An arginine enclosed by side chains from both antibody chains marked the site at which a designed Fv met its target, DNA polymerase III subunit delta from Rhodobacterales (possibly a single domain of it). All structures and outcomes described here came from computation, and no affinity was measured.

Target: MKDILNQLQDLRRPRLLIRAARHGVDNYRRERDLPRHIKSGALPRSGASLFKLMEIEAMENARRLGGEAEYNLVAHVDVLIAILGEARILRASRHEAGQIT

Starting Fv: VH: QVQLVQSGAEVKKPGASVKLSCKASGFNFIKDDISWVRQAPGQGLEWMGEIDVEFGITNYAQKFQGRVTITADTSTSTAYMELSSLRSEDTAVYYCARFAPPAPVPPSGGDDDGLASWGQGTLVTVSS VL: DIQMTQSPSSLSASVGDKVTITCHASQGINKNLAWYQQKPGKAPKPLIYAASNLQSGVPSRFSGGGSGADYTLTISSLQPEDFATYYCQQLYGTPLTFGQGTKVEIK

Structure prediction before any mutation:
């Protein structure tokens, strides 16, 4: 099974979406922002949250590619921000533990 | 202060692959986007693709999709570009280049600083 | 793909002349445009970012302007070191295409 950070590297999205998410990621706060995407009582660890967020993002990207009226650019950028924020947190926690992907 | 130092010239046969390196020195490599740009002899500049170094997310020109792979190794501050299934028309100088960090207050109307730092270039010659 | 067309493809000018190079995008690019200078055997040197902002260390005789699909690079008084090829690049959408270049030669 491919590591979740390695799956992120295979992400292929329009540059404007990635750039928008990149601009927002420095203001990401998981306690404030993650509950908008993951409706659970306790916030998952970043590896589990990444898996769920990438599923949500893939569904929104499919709406974009299909030209669907339900596609929401702001929501798409919001979930991308959360993906990048959780990836940063996961990478930092693995580095502290001496674990390198 | 920021330098991009590229690997040396390569001579390849058609059908082979080449993997070029681009070593950054300075700080904030992880915050950079690295682009690869080529220039055939006597021709203009052609953008090939880019990588967001921190997250490993890439974008490629459609012309190179399926033949190009751009990677980065944050532990060595080195970006790589691999081009497969080489043809004679792939003979070119290959540059790596990085975007400058944005100013503290973004410019009105534009949000990219362009390719502020360039490597010295690597000649790849593809001949039978 | 956004196509970038520079005009002219080449020009001859004397030291002290005002030189204007234009860059036309096949769609609006919202000032996401950079200009580069390249001398033979050298990597491109950045000049202008975001259509009108000078890169650090670029002489004030260089200026950029334009909006929408149409942009200009101006050299107010050409100097001997300015004989080079100039490229525009759009940064609005991938692929991040370049213009075909404008060669500036001494008359």
């Amino acid at each position: 099974m491919k590591d979740i950070l390695n799956q992120l590297q295979d992400l292929r999205r329009p540059r404007l979406l990635i750039r928008a998410a990149r601009h927002g990621v420095d203001n990401y706060r998981r306690e404030r922002d993650l509950p908008r995407h993951i409706k659970s009582g306790a916030l998952p660890r970043s590896g589990a949250s990444l898996f769920k967020l990438m599923e949500i993002e893939a569904m929104e990207n499919a709406r974009r590619l299909g030209g669907e009226a339900e596609y929401n650019l702001v929501a798409h950028v919001d979930v991308l921000i959360a993906i990048l924020g959780e990836a940063r947190i996961l990478r930092a926690s693995r580095h502290e533990a001496g674990q390198i992907t | 202060q920021v330098q991009l130092v590229q690997s040396g010239a390569e001579v390849k046969k058609p059908g082979a692959s080449v993997k070029l390196s681009c070593k950054a020195s300075g700080f904030n490599f992880i915050k950079d986007d690295i682009s690869w740009v080529r220039q055939a002899p006597g021709q203009g500049l052609e953008w090939m693709g880019e990588i967001d170094v921190e997250f490993g997310i890439t974008n490629y020109a459609q012309k190179f999709q399926g033949r190009v792979t751009i990677t980065a190794d944050t532990s060595t501050s080195t970006a790589y570009m691999e081009l497969s299934s080489l043809r004679s028309e792939d003979t070119a100088v290959y540059y790596c280049a990085r975007f400058a960090p944005p100013a503290p207050v973004p410019p009105s109307g534009g949000d990219d600083d362009g390719l502020a730092s360039w490597g010295q270039g690597t000649l790849v010659t593809v001949s039978s | 793909d956004i196509q970038m067309t520079q005009s002219p493809s080449s020009l001859s000018a004397s030291v002290g002349d005002k030189v204007t190079i234009t860059c036309h995008a096949s769609q609006g690019i919202n000032k996401n445009l950079a200009w580069y200078q390249q001398k033979p055997g050298k990597a491109p040197k950045p000049l202008i970012y975001a259509a009108s902002n000078l890169q650090s260390g670029v002489p004030s005789r260089f200026s950029g302007g334009g909006s929408g699909a149409d942009y200009t690079l101006t050299i107010s008084s050409l100097q001997p070191e300015d004989f080079a090829t100039y490229y525009c690049q759009q940064l609005y959408g991938t692929p991040l295409t370049f213009g075909q270049g404008t060669k500036v030669e001494i008359k």

Heavy- and light-chain residues carry the prefixes H: and L:, target residues carry none, and numbering is sequential along each chain. The enclosed arginine, Arg15, lay on a largely helical surface where Arg19, Arg22 and Arg88 added positive charge and Ile18, Leu84 and Ala87 offered nonpolar contact. Each variant was made from, and compared with, the best design so far, called the baseline.

H:E50Y/H:F99E/L:Y92E scored far below the starting design. H:Glu50 had formed a salt bridge with Arg15, H:Phe99 had rested against the same arginine, and L:Tyr92 had grazed Leu16. The variant could not be placed reliably on the target. The two new carboxylates may have failed to make up for the one removed, though the mutations were not separated.

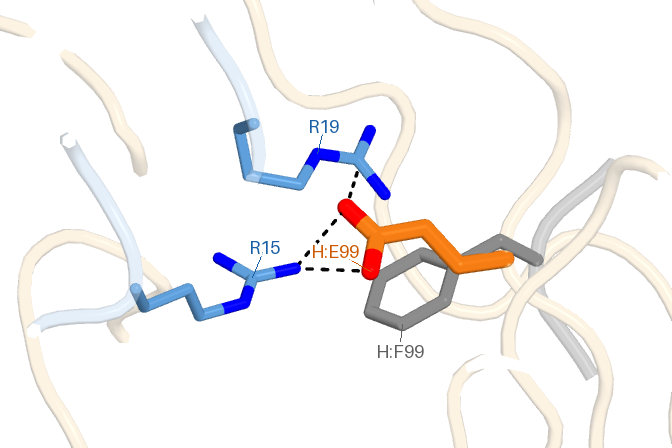
H:F99E beside Arg15 and Arg19, with the old side chain gray, the new one orange and target residues blue. Here and below, any dashes link polar atoms that lie close in one sampled model; the text counts only contacts that most of the models share.

H:G56F/H:D112L/L:L96K was predicted to weaken binding greatly. It removed the salt bridges from H:Asp112 to Arg15 and Arg19, put a positive charge where L:Leu96 had lain against Arg15, and added bulk at a glycine near Gln9. No dependable binding mode emerged, and any of these changes could have been responsible.

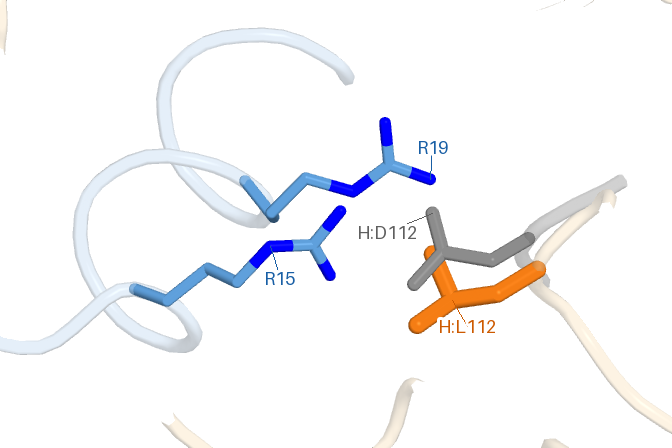
H:D112L near Arg15 and Arg19, with the variant laid onto the baseline pose.

With H:F55Y alone, predicted binding was sharply reduced. H:Phe55, in CDR-H2, had nestled against Arg22, Leu84 and Ala87, whereas the tyrosine variant had no well-defined position. The added hydroxyl was presumably hard to accommodate in this arrangement of the interface.

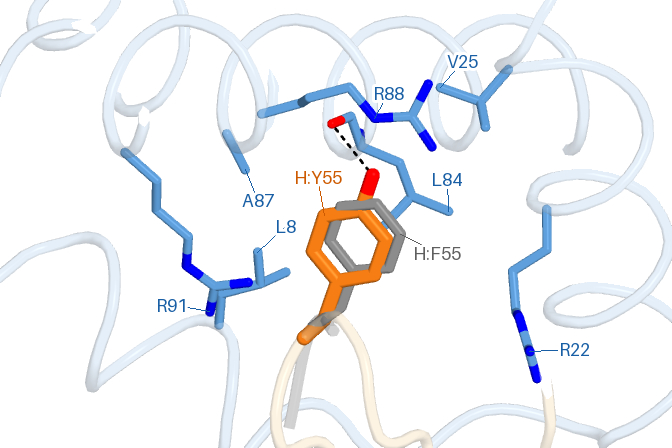
H:F55Y among Leu8, Arg22, Leu84, Ala87 and Arg88.

H:K31D/H:D32L/H:I57L/H:T58S was expected to be a much weaker binder. H:Lys31 had sat near the like-charged Arg88, so an acid there was chemically reasonable, and H:Asp32 had made no lasting contact. However, the variant also altered H:Ile57, which leaned on Ile18, and H:Thr58, which hydrogen-bonded to Arg12. Its placement was too uncertain to show which change mattered.

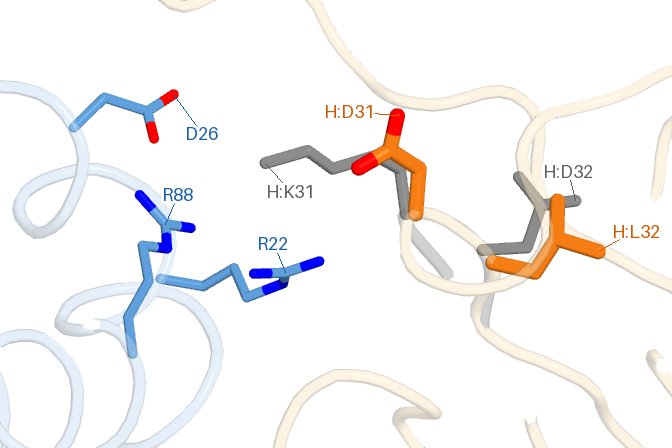
H:K31D/H:D32L near Arg22, Asp26 and Arg88, superimposed on the baseline pose.

H:K31Y/H:E54K/H:F55W/H:I57E scored below the baseline. Although it removed the lysine near Arg88, it introduced another in place of H:Glu54, which had paired with Arg22 and Arg88. It also enlarged the ring at H:55 and put a charge where H:Ile57 had met Ile18. Repulsion and disturbed packing were plausible causes, but no trustworthy pose was obtained.

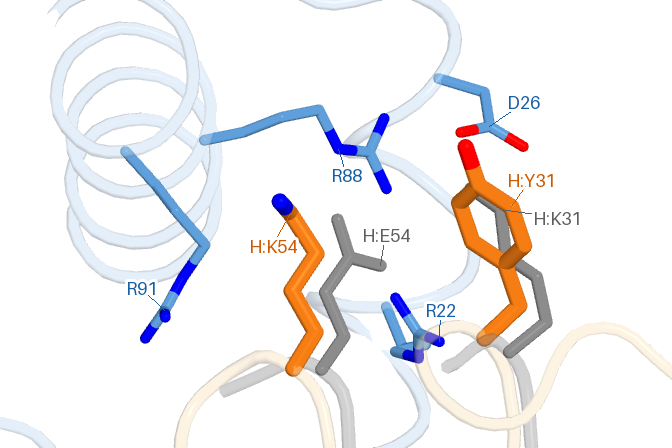
H:K31Y/H:E54K near Arg22, Arg88 and Arg91, overlaid on the baseline pose.

H:K31Y/H:F55N was predicted to diminish binding severely, and its position on the target was unresolved. A small, polar asparagine probably could not cover Leu84 and Ala87 as phenylalanine had, whatever was gained by removing the positive charge near Arg88.

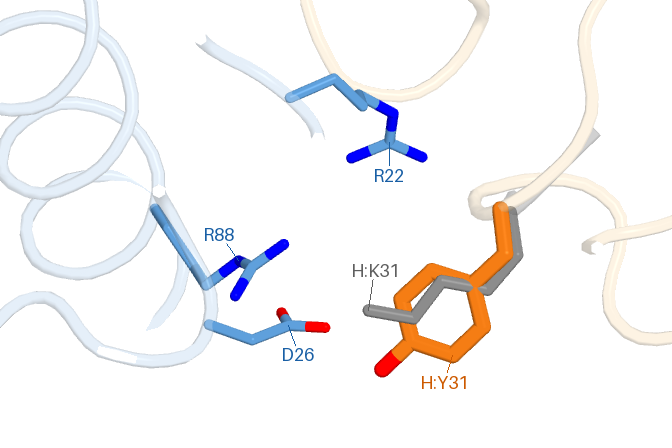
H:K31Y near Arg22, Asp26 and Arg88, shown on the baseline pose.

For H:D33Q/H:F55L/H:F99W, predicted binding fell steeply. Glutamine lacked the charge with which H:Asp33 had paired with Arg19, leucine removed the ring beside Leu84, and tryptophan required more room next to Arg15. Without a reliable complex, these effects could not be disentangled.

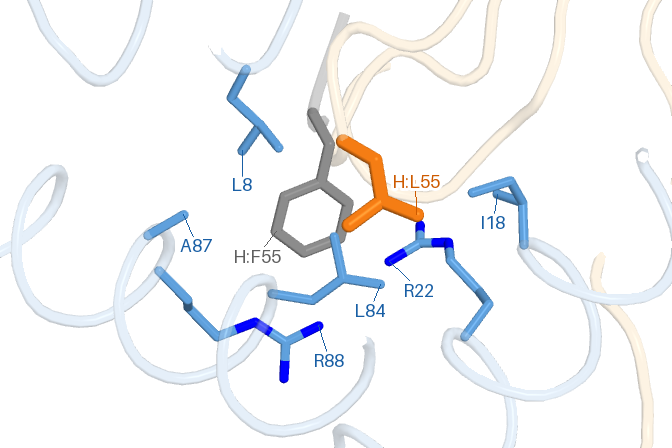
H:F55L facing Arg22, Leu84 and Ala87, laid onto the baseline pose.

H:G56K/H:I57A/L:T94D/L:L96I scored far below the baseline. It brought a lysine toward an already positive surface, trimmed the side chain lying on Ile18, and changed L:Thr94 and L:Leu96, which both flanked Arg15. The new aspartate might have complemented that arginine, but the variant found no convincing pose.

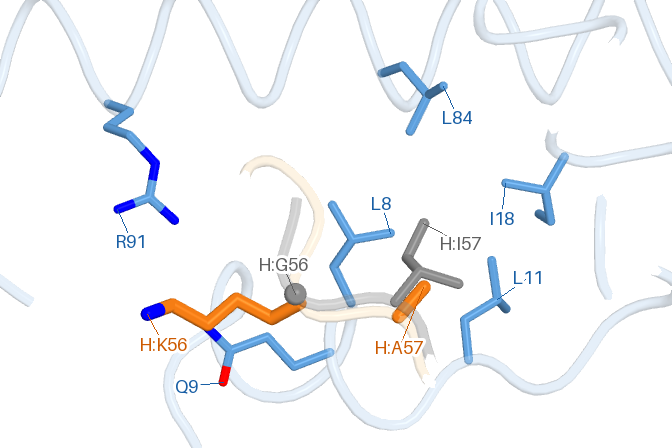
H:G56K/H:I57A near Leu8, Gln9 and Ile18, superimposed on the baseline pose.

H:F55L by itself was expected to be a far weaker binder, again with no settled placement. Leucine kept the position hydrophobic, which suggested that the contact with Arg22, Leu84 and Ala87 also depended on the reach or flat shape of a ring.

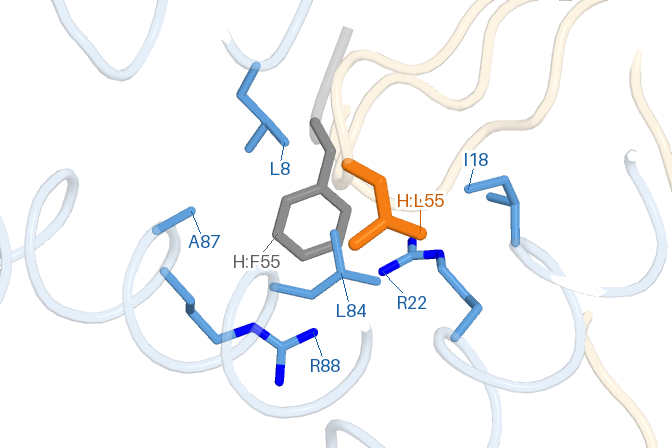
The single mutation H:F55L beside Arg22, Leu84 and Ala87, overlaid on the baseline pose.

H:D52V was predicted to strengthen binding and became the baseline. H:Asp52 had both touched Arg22 and formed a salt bridge with it, and valine kept only the packing. An arginine has a nonpolar stem as well as a charged tip, and a small hydrocarbon may have suited this spot better than a carboxylate that was costly to strip of water.

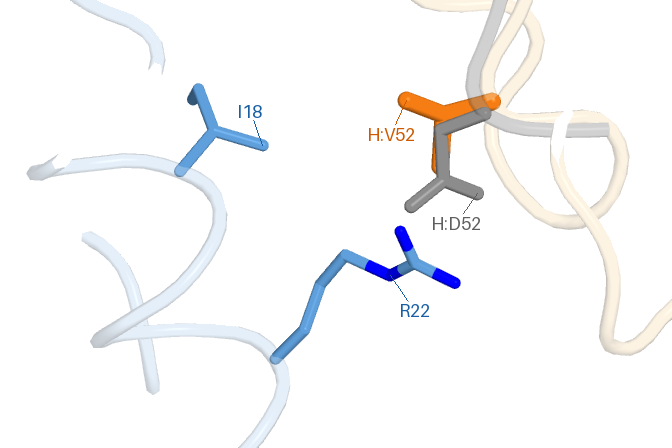
H:D52V beside Ile18 and Arg22.

H:F99I/H:D111S/L:L91I left predicted binding essentially unchanged and was not kept. H:Phe99 by now only brushed Arg15, and isoleucine lost that contact, while neither residue at H:111 engaged the target steadily. The hydrogen bond from L:91 to Arg15 survived, as might be expected of one made by the backbone. H:Pro102 came to rest on Arg19, with no net benefit.

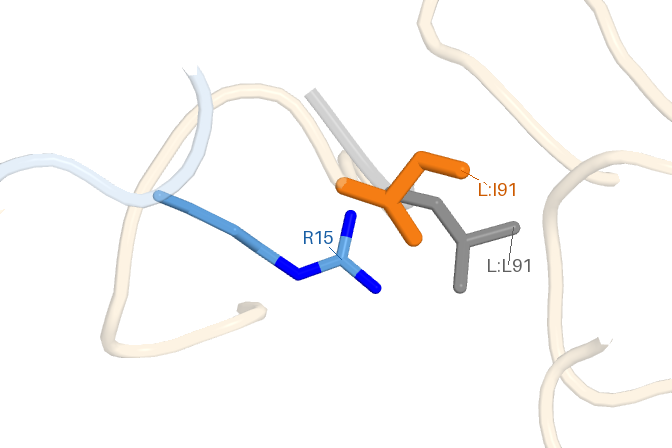
L:L91I next to Arg15.

H:F55Y/L:T94I scored far below the baseline. H:Phe55 had been lying against Leu8, Leu84 and Ala87, and L:Thr94 against Arg15, but the variant could not be positioned with confidence. As with H:F55Y alone, the surroundings may have left no suitable place for the hydroxyl.

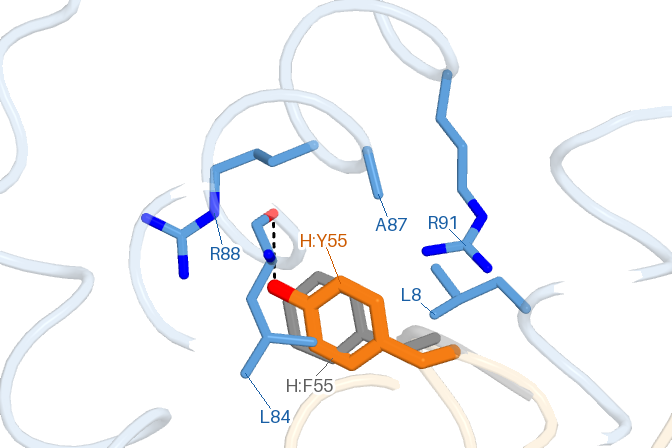
H:F55Y near Leu8, Leu84, Ala87 and Arg88.

With H:A100P/H:V105T, predicted binding was improved, and both CDR-H3 mutations were carried forward. Neither position contacted the target consistently, before or after. Proline restricts the backbone and may have steadied the loop, in which H:Pro102 now lay on Arg19. That contact had appeared earlier without a gain, however, so it did not fully explain the result.

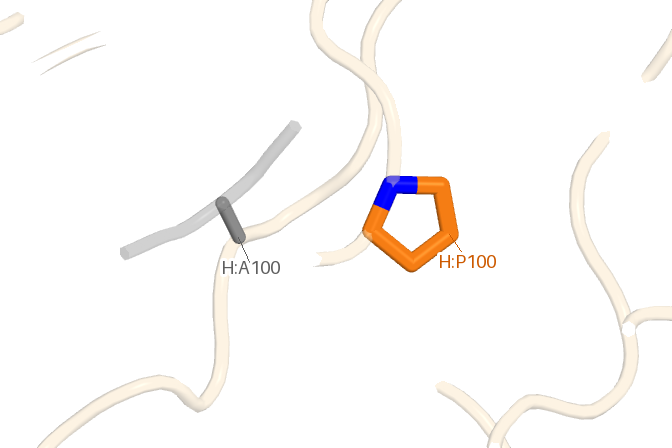
H:A100P, with the old binder laid onto the new pose and no target residue near enough to draw.

H:V52I/H:F99D/H:P107R/L:Y92H was predicted to boost binding and became the next baseline. H:Asp99 formed a salt bridge with Arg15 where phenylalanine no longer made steady contact, a plausible but not isolated source of the gain. H:Ile52 stayed against Arg22, L:His92 lightly touched Arg15 and Leu16, and H:Arg107 had no regular target partner. Meanwhile, H:Phe55 lost its packing against Leu8 and Ala87, as did L:Thr94 against Arg15.

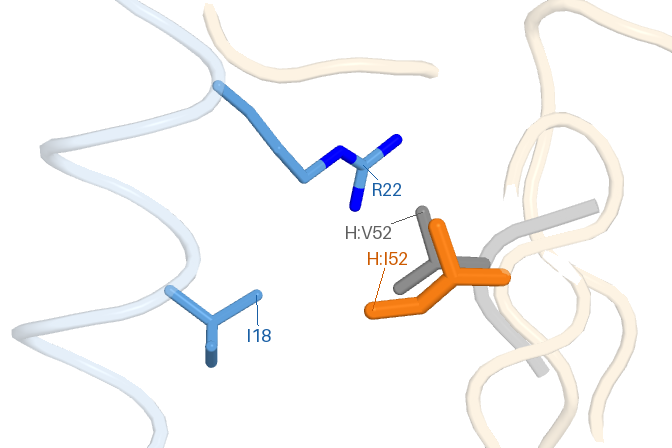
H:V52I beside Ile18 and Arg22.

H:F55Y/H:G110S/L:T94I scored above the baseline and replaced it. H:Tyr55 spanned Leu8, Leu84 and Ala87, where phenylalanine had retained only Leu84. H:Ser110 made no steady contact, but its neighbor H:Asp111 now lay against His23 and hydrogen-bonded to it. L:Ile94 merely grazed Arg15, as threonine had, and H:Ile52 drew away from Arg22. Because H:F55Y/L:T94I had fared badly before, the different outcome presumably arose from H:G110S, the mutations accepted in between, or both.

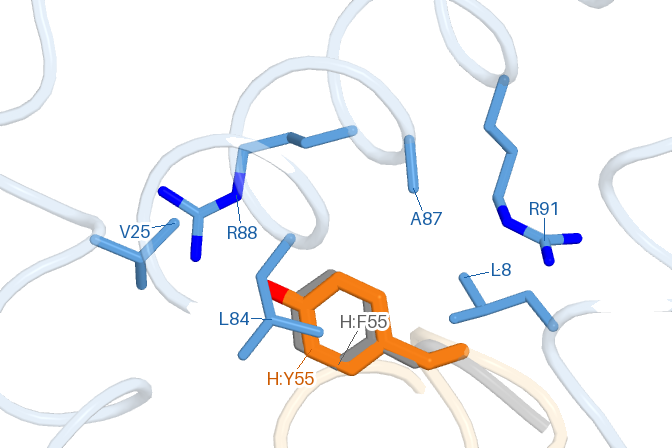
H:F55Y among Leu8, Val25, Leu84 and Ala87.

H:Y55F/H:I57L was expected to be a weaker binder and was set aside. Phenylalanine kept Leu84 and Ala87 but lost Leu8, and leucine traded the firm contact of H:Ile57 with Leu8 for glancing ones with that residue and its surroundings. The backbone hydrogen bond from H:Thr58 to Arg12 also disappeared. New packing of H:Ile52 on Arg22 and H:Pro106 on His23 apparently did not offset the looser hold of CDR-H2.

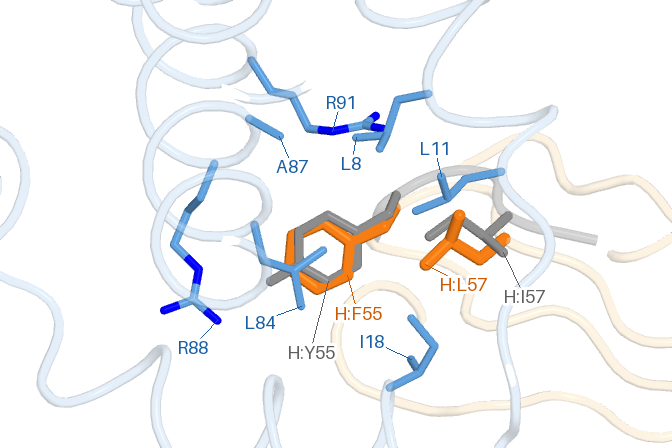
H:Y55F/H:I57L near Leu8, Ile18, Leu84 and Ala87.

The best design was therefore the one carrying H:D52I/H:F55Y/H:F99D/H:A100P/H:V105T/H:P107R/H:G110S/L:Y92H/L:T94I. It scored far above the start, and its interface was predicted with confidence.

Final Fv: VH: QVQLVQSGAEVKKPGASVKLSCKASGFNFIKDDISWVRQAPGQGLEWMGEIIVEYGITNYAQKFQGRVTITADTSTSTAYMELSSLRSEDTAVYYCARDPPPAPTPRSGSDDDGLASWGQGTLVTVSS VL: DIQMTQSPSSLSASVGDKVTITCHASQGINKNLAWYQQKPGKAPKPLIYAASNLQSGVPSRFSGGGSGADYTLTISSLQPEDFATYYCQQLHGIPLTFGQGTKVEIK

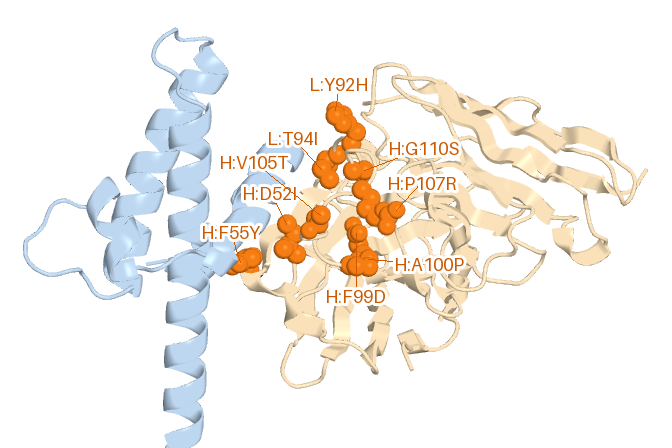
The final complex, with the target pale blue, the binder pale orange and side chains that differ from the start as orange spheres.

The predictions favored a binder that met this target's arginines with well-placed acids. Arg15 paired with H:Glu50, H:Asp99 and H:Asp112, supported by the backbone of L:Leu91 and the nonpolar side chain of L:Leu96. Arg19 paired with H:Asp111 and H:Asp112, Arg22 with H:Asp33, and Arg88 with H:Glu54. Not every salt bridge was worth keeping, since H:52 did better with a branched hydrophobic residue.

The favored nonpolar contacts were an aromatic ring at H:55 over Leu8, Leu84 and Ala87, isoleucine at H:57 against Leu8, H:Ile30 against Arg91, and H:Pro102 across Arg19, Arg22 and His23. Alongside them, H:Thr58 supplied hydrogen bonds to Arg12.

The predictions argued against non-aromatic residues at H:55, where even the choice between phenylalanine and tyrosine depended on the rest of the design. They also disfavored removing the acids at H:33, H:50, H:54 and H:112 or adding lysines at the interface, although that evidence came only from variants with several mutations.